The target is a HIT domain-containing protein from the Terrabacteria group.

Target sequence: MFSSQPFDMDAYEKRSKGPCFICEMLAGNPDYHHHLIYEDQTTVAFLNTYPTVYGYVLVAPREHREQATGDFTLEDYLVLQRLIYQISEALRQVLPTERVYILTLGSQQANRHVHWHIVPLPPGVPYEQQQTAVLDISRGMLSIADEEMAVLAQTIRQAMDPHAAPHSGGMLG

Starting antibody Fv, with heavy (HC) and light (LC) chains each numbered sequentially: VH: QVQLVQSGAEVKKPGASVKVSCKAFGYTFTSYYIHWVRQAPGQGLEWVGWIKLENGRTNYAQKFQGRVTMTRDTSISTAYMELSRLRSDDTAVYYCARSRLMNMRNIIWGQGTMVTVSS VL: DIQMTQSPSSVSASVGDRVTIACRASESVAILLNWYQQRPGKAPQLLIYAASTLQSGVPSRFSGSGSGTDFTLTINSLQPEDFATYYCQQNLITSSTFGGGTKLEIK

Predicted starting complex, target first:
């Protein structure tokens, strides 16, 4: 069982005034290291380093974009949404999941690069900790060993269904 | 009622093959995975592999790679496990188990099929 | 392959006792660990999945904990129907391995 620990809001606020965390991650900055689940030339999925729920995934375009629809063609948007579907189904296969939350927020801070939160809410979570409470890191966050995060990311990747891929659905055989 | 019914006991000689069937009742067959797990007399459980019933994809434990084949016939809601080149240490009860999930959760088990390998 | 070691291999206990069974993986399996109960002559039944999540219909006296490599099944206030063999299982998508089992006997 993972322990929840108090989150250092002062350190988080300082980092929020820094550079784009997704661009820094993709550039290989070790201070922004994340465990990747999937990547291709246009999209990336990775584990949240501030998880309030086990298996909390973020999905983003690799290119720095800030507007959830306004910075996408319809086709680019649907490619990203297909990946979100694949991640969500992989999470349901791997983790106890009562409900998958899917949302995108962001601000004008270091989180301005648009990204989707994919949150596999487990069974038995008290109501006051459901819904928008899963976004509130001031309530505490899970402490998970780096090796376990690596195993989790690999497991989610392995559970992804290639038949839901953007280009090929059902072309096997 | 939802259930899995397996074929009857088998007695085989070393070097032969056995094919165990697992017939599903009471639900849409293709929405699930079938796992196969065996248990030698007086011993613990051993995972053999799974088959995804929708498309027939399989994943086998390394120990059985090359000797096991899992198939299904969706028209009669039946999954099969065939184990070849039998030897005496393959003597076991073989269970099929149904799950909606790739891992073994929310499982319904068949009754087991005894396979005896003796000369 | 990931090896799963259960301890003890057997335990004697009385109705009402608290029993703890340990399971250790040779390498991290994150929380992908199941616990099963098997009565003699019956198929196994899932008790706990994802280390600590109770399967529907399982009494609350069963609980699981741990992550990574070290896991525990606890039975609080043992009942007559709990005398059985218990197995842990790592269940990574590409592989699965059971522990050797723990036989729980009436004292």

All structures and binding effects described here were predicted by computation, and none was measured.

## Candidate 1

HC Lys52Tyr/Asn103Phe was combined with LC Leu32Ile. Lys52 had formed a salt bridge with target Asp161, Asn103 had hydrogen-bonded to the backbone of target Gln93 and Val94, and Leu32 had rested against target Val94 and Thr155.

The candidate ranked lower, so the starting sequence remained the working design. In a shifted pose, Tyr52 met target His163, Phe103 lay against target Gln93 and Val94, and Ile32 only grazed Val94. Lost polar bonds and looser packing probably both contributed.

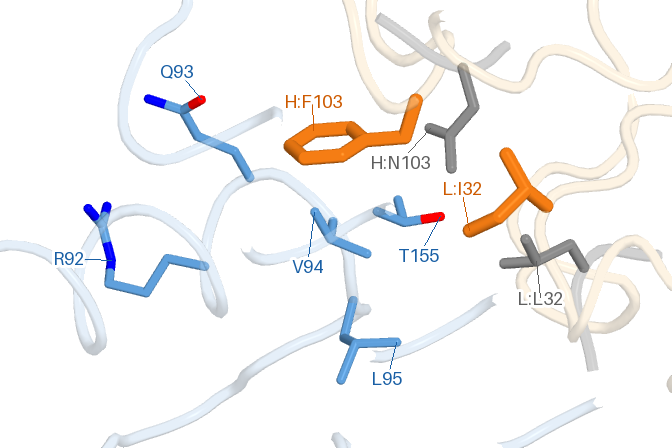
HC Asn103Phe and LC Leu32Ile near target Gln93, Val94 and Thr155, with old side chains gray, new ones orange and target residues blue. Dashes in these pictures mark polar contacts in a single prediction; only those that persist from model to model count as bonds in the text.

## Candidate 2

HC Arg57Asn/Arg105Glu came with LC Leu32Asn. Arg57 had touched target His163, Arg105 had hydrogen-bonded to the backbone of target Arg92, Gln93 and Leu95, and Leu32 had contacted target Val94 and Thr155.

The calculation strongly disfavored this set and gave no reliable pose. Glutamate cannot donate arginine's hydrogen bonds, and asparagine suits a nonpolar patch poorly, but neither effect was isolated.

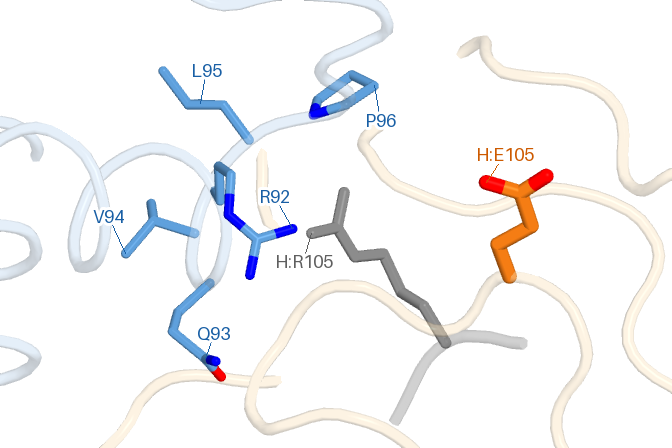
HC Arg105Glu, overlaid on the earlier pose beside target Arg92 to Pro96.

## Candidate 3

HC Met102Tyr and LC Ala30Asn altered two nonpolar residues. Met102 had touched target Ala159 and bonded through its backbone to target Gln93, while Ala30 had sat against target Val151.

The pair ranked far lower and could not be placed with confidence. Larger, more polar side chains may have fitted badly against the target helix.

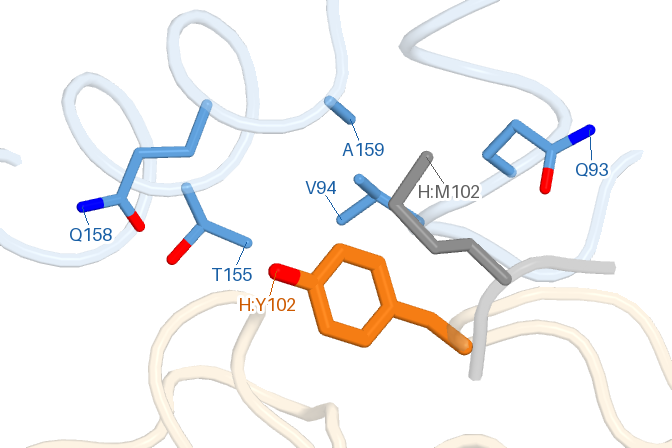
HC Met102Tyr, overlaid on the earlier pose near target Gln93 and Ala159.

## Candidate 4

HC Arg105Lys accompanied LC Ile31Trp/Thr94Phe. Arg105 had bonded to the target backbone around Gln93. Ile31 had nestled against target Phe2, Tyr54 and Leu95, and Thr94 against target Gln158.

These substitutions were expected to hurt greatly, and no dependable complex emerged. The rings may have caused crowding, and lysine, though positive, lacks arginine's broad hydrogen-bonding group.

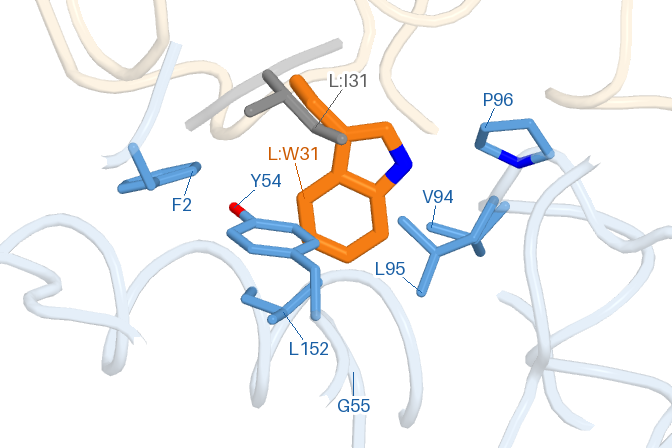
LC Ile31Trp, overlaid on the earlier pose among target Phe2, Tyr54 and Leu95.

## Candidate 5

HC Asn103Asp was joined by LC Ser28Tyr/Leu32Val. Asn103 had bonded to the target backbone, Ser28 had skimmed target Glu147, Glu148 and Val151, and Leu32 had met target Val94 and Thr155.

The result ranked far lower, with its pose uncertain. Aspartate's side chain cannot donate to backbone carbonyls, and valine has less reach than leucine, so either could have contributed.

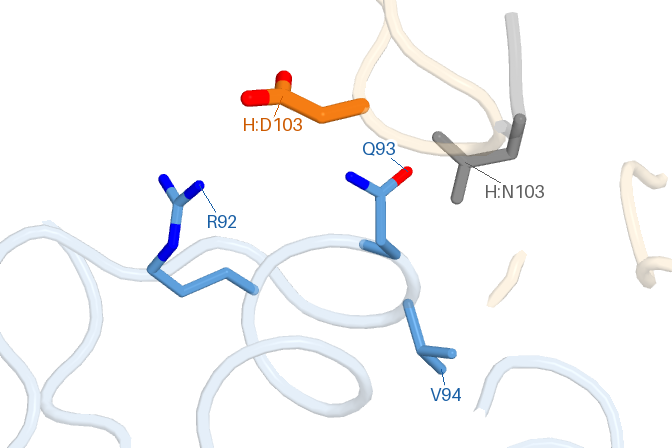
HC Asn103Asp, overlaid on the earlier pose beside target Arg92, Gln93 and Val94.

## Candidate 6

HC Met102Leu was paired with LC Leu32Phe/Thr53Ile. Met102 had contacted target Gln93 and Ala159, Leu32 target Val94 and Thr155, and Thr53 target Pro96.

This candidate ranked higher and became the working design. Phe32 kept the old contacts and added target Leu95 and Leu152, while Ile53 stayed on Pro96. Leu102 touched target Val94, and both it and HC Asn103 formed main-chain hydrogen bonds with target Gln93. HC Arg105 lost its bonds to target Arg92 and Leu95. Fuller hydrophobic packing plausibly outweighed that loss, although no substitution could be credited alone.

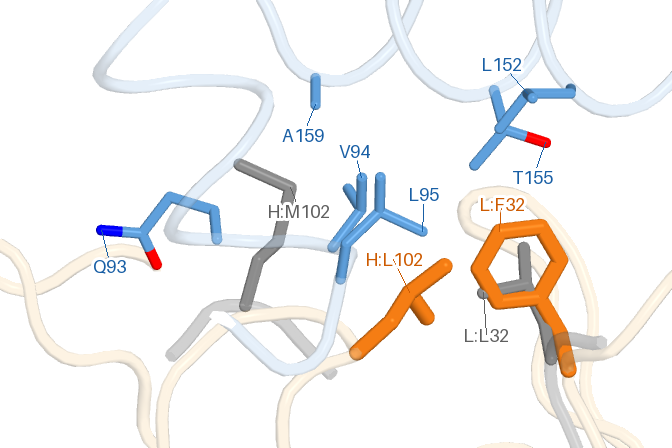
LC Leu32Phe and HC Met102Leu with target Gln93, Val94, Leu95 and Leu152.

## Candidate 7

The next substitutions were HC Leu101Gly and LC Ser52Thr. Leu101 had lain against target Gln93 and Ala159, with backbone hydrogen bonds to Gln93. Ser52 had scarcely reached target Met1.

The calculation disfavored the pair. Gly101 retained only a faint contact with Gln93, although HC Tyr33 gained a hydrogen bond to that residue. Since Thr52 remained marginal, the likelier cause was glycine's missing side chain and greater flexibility.

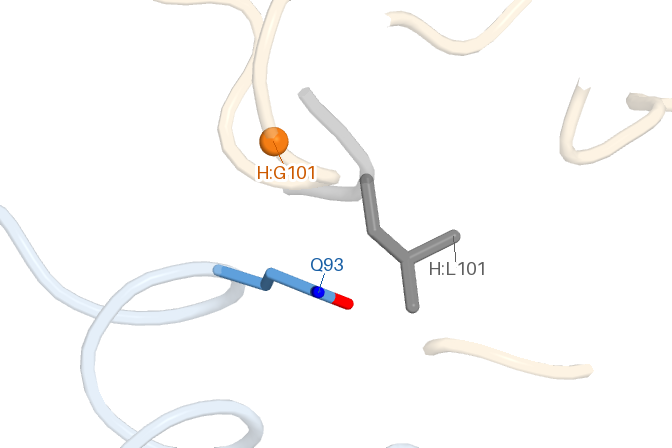
HC Leu101Gly beside target Gln93, with the old binder overlaid on the new pose.

## Candidate 8

LC Leu92Gly/Ile93Val shortened neighboring CDR-L3 side chains. Leu92 had brushed target Val151 and Thr155, and Ile93 had pressed against target Thr155, Gln158 and Ala159.

Favored by the calculation, both were carried forward. Gly92 made no lasting contact, Val93 kept Gln158 and Ala159, and HC Glu54 now lay near the similarly charged target Asp161. These contacts did not explain the gain, though relief of crowding was one possibility.

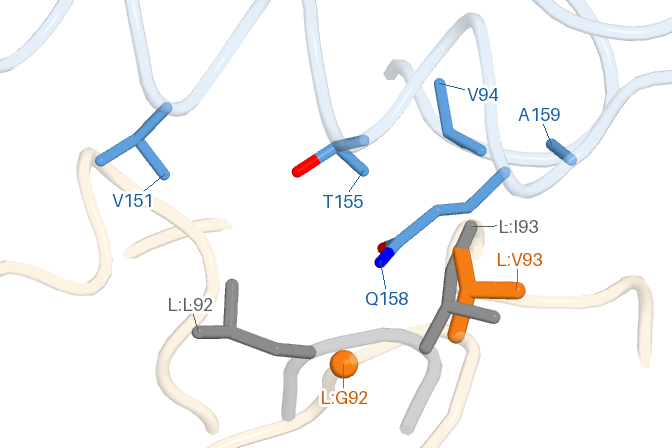
LC Leu92Gly/Ile93Val facing target Val151, Thr155, Gln158 and Ala159.

## Candidate 9

HC Arg57Lys/Asn103Ile changed two hydrogen-bond donors. In the working design, Arg57 formed a salt bridge with target Asp161 and bonded to the backbone of target Gln158 and Met160. Asn103 bonded to the backbone of target Arg92, Gln93 and Leu95.

The candidate ranked lower. Lys57 merely touched target His163, while Ile103 kept the main-chain bond to Gln93 and met target Val94. Packing apparently could not replace the side-chain bonds.

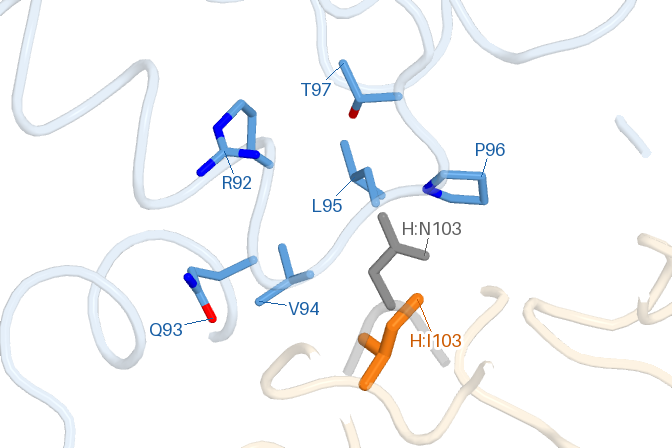
HC Asn103Ile alongside target Arg92 to Thr97.

## Candidate 10

HC Arg100Asp/Asn103His was tried with LC Ala30Tyr. Arg100 had leaned on target Gln93 and the likewise positive Arg92, Asn103 had bonded to the adjoining target backbone, and Ala30 had touched target Val151.

The combination was strongly disfavored and yielded no trustworthy pose. Any benefit from removing charge repulsion was presumably outweighed by lost packing or by the bulk of the new rings.

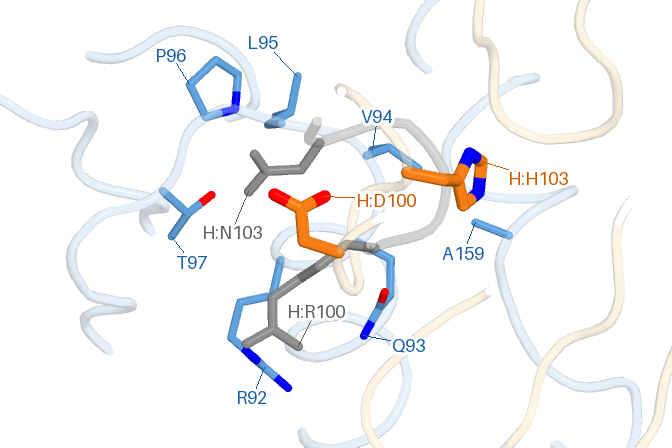
HC Arg100Asp/Asn103His, overlaid on the earlier pose near target Arg92, Gln93 and Leu95.

## Candidate 11

HC Ser31Asp/Leu53Pro/Arg105Glu altered each heavy-chain CDR. Ser31 had bonded through its backbone to target Gln93, Leu53 had lacked a stable contact, and Arg105 by now only grazed target Pro123.

The set was expected to help and entered the working design. None of the new residues held a steady contact. Elsewhere, LC Ile31 gained target Met1, and HC Arg100 stopped packing against target Arg92, leaving the gain without a clear explanation. Arg105Glu, also part of candidate 2, may have been tolerated here because the arginine had already lost its hydrogen bonds.

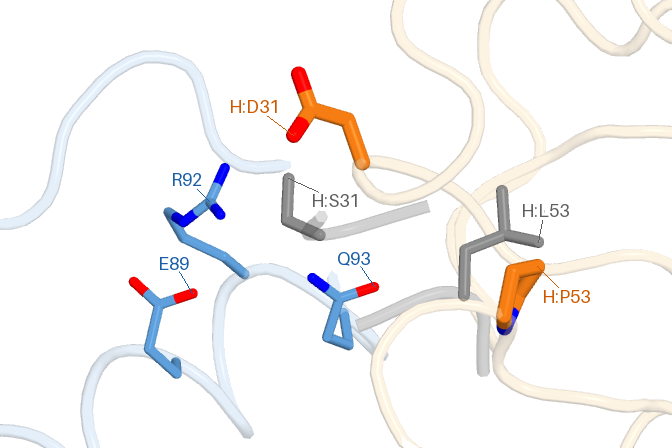
HC Ser31Asp/Leu53Pro with target Glu89, Arg92 and Gln93.

## Candidate 12

HC Asn103Met came with LC Ser28Tyr/Tyr49Trp. The Asn103 side chain had bonded to the backbone of target Arg92 and Leu95. Ser28 had lightly touched target Glu147, Glu148 and Val151, and Tyr49 had rested on target Pro96.

This combination ranked lower. Met103 contacted target Leu95 and Pro96, Tyr28 lay against both glutamates, and Trp49 stayed on Pro96. The added packing probably failed to repay the loss of asparagine's amide hydrogen bonds.

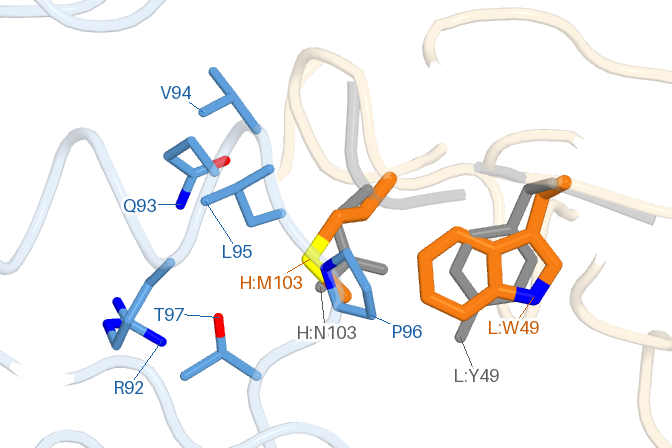
HC Asn103Met and LC Tyr49Trp around target Leu95 and Pro96.

## Candidate 13

HC Met104Pro/Asn106Asp and LC Ser95Gly replaced loop residues with no persistent target contact.

The calculation disfavored them. The new residues also stayed clear of the target, yet HC Arg57 lost its bonds to the backbone of target Gln158 and Met160. An indirect effect on loop shape was plausible, since proline restricts a backbone and glycine loosens it.

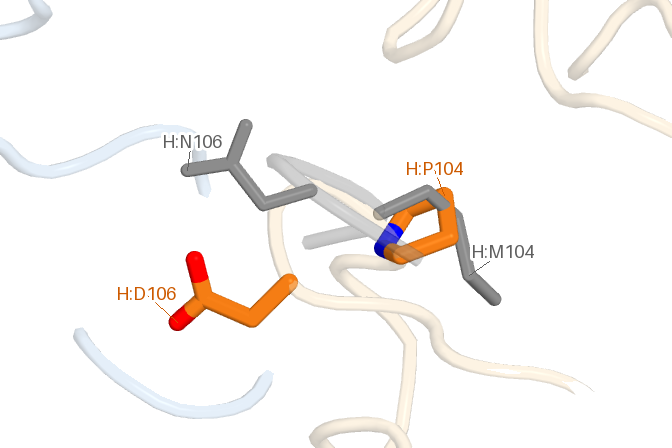
HC Met104Pro/Asn106Asp, with no target residue near enough to be drawn.

## Candidate 14

HC Arg100Asp/Asn103Phe was combined with LC Val29Phe. Arg100 had touched target Gln93 near Arg92, Asn103 had bonded to the target backbone, and Val29 had just reached target Val151.

The candidate ranked far lower, with no credible pose. Removing the HC Asn103 amide may again have mattered, and Phe29 could have distorted CDR-L1.

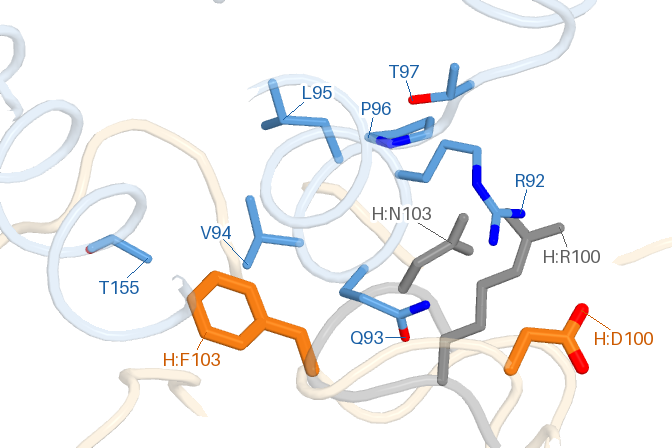
HC Arg100Asp/Asn103Phe, overlaid on the earlier pose near target Arg92 to Thr97.

## The final design

Candidate 11 was the best overall, ranking far higher than the start with a confidently predicted interface. It carried HC Ser31Asp/Leu53Pro/Met102Leu/Arg105Glu and LC Leu32Phe/Thr53Ile/Leu92Gly/Ile93Val.

Final sequence: VH: QVQLVQSGAEVKKPGASVKVSCKAFGYTFTDYYIHWVRQAPGQGLEWVGWIKPENGRTNYAQKFQGRVTMTRDTSISTAYMELSRLRSDDTAVYYCARSRLLNMENIIWGQGTMVTVSS VL: DIQMTQSPSSVSASVGDRVTIACRASESVAIFLNWYQQRPGKAPQLLIYAASILQSGVPSRFSGSGSGTDFTLTINSLQPEDFATYYCQQNGVTSSTFGGGTKLEIK

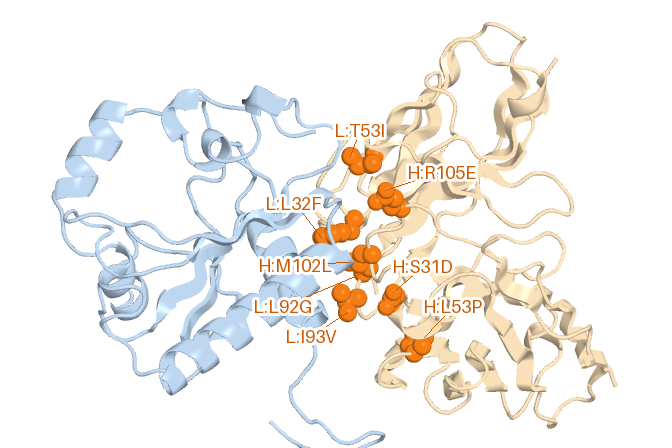
The final complex, with the target pale blue, the binder pale orange and substituted side chains as orange spheres.

The predictions favored a binder that hydrogen-bonded to the target backbone from Arg92 to Leu95 and packed nonpolar side chains around it. Leucines at HC 101 and 102 and asparagine at HC 103 suited this stretch, with aromatic LC Phe32 spanning target Val94, Leu95, Leu152 and Thr155. HC Lys52 and Arg57 supplied positive charge for target Asp161. Around this core, the favored design kept modest aliphatic residues at LC 30, 31 and 93, and covered target Pro96 with LC Tyr49, Ala50 and Ile53.

The calculations argued against replacing HC Asn103, stripping the HC Leu101 side chain, giving up the salt bridges, putting small, polar or beta-branched residues at LC 32, or enlarging LC 28 to 31. Because every candidate combined substitutions, each of these single-position preferences remained an inference.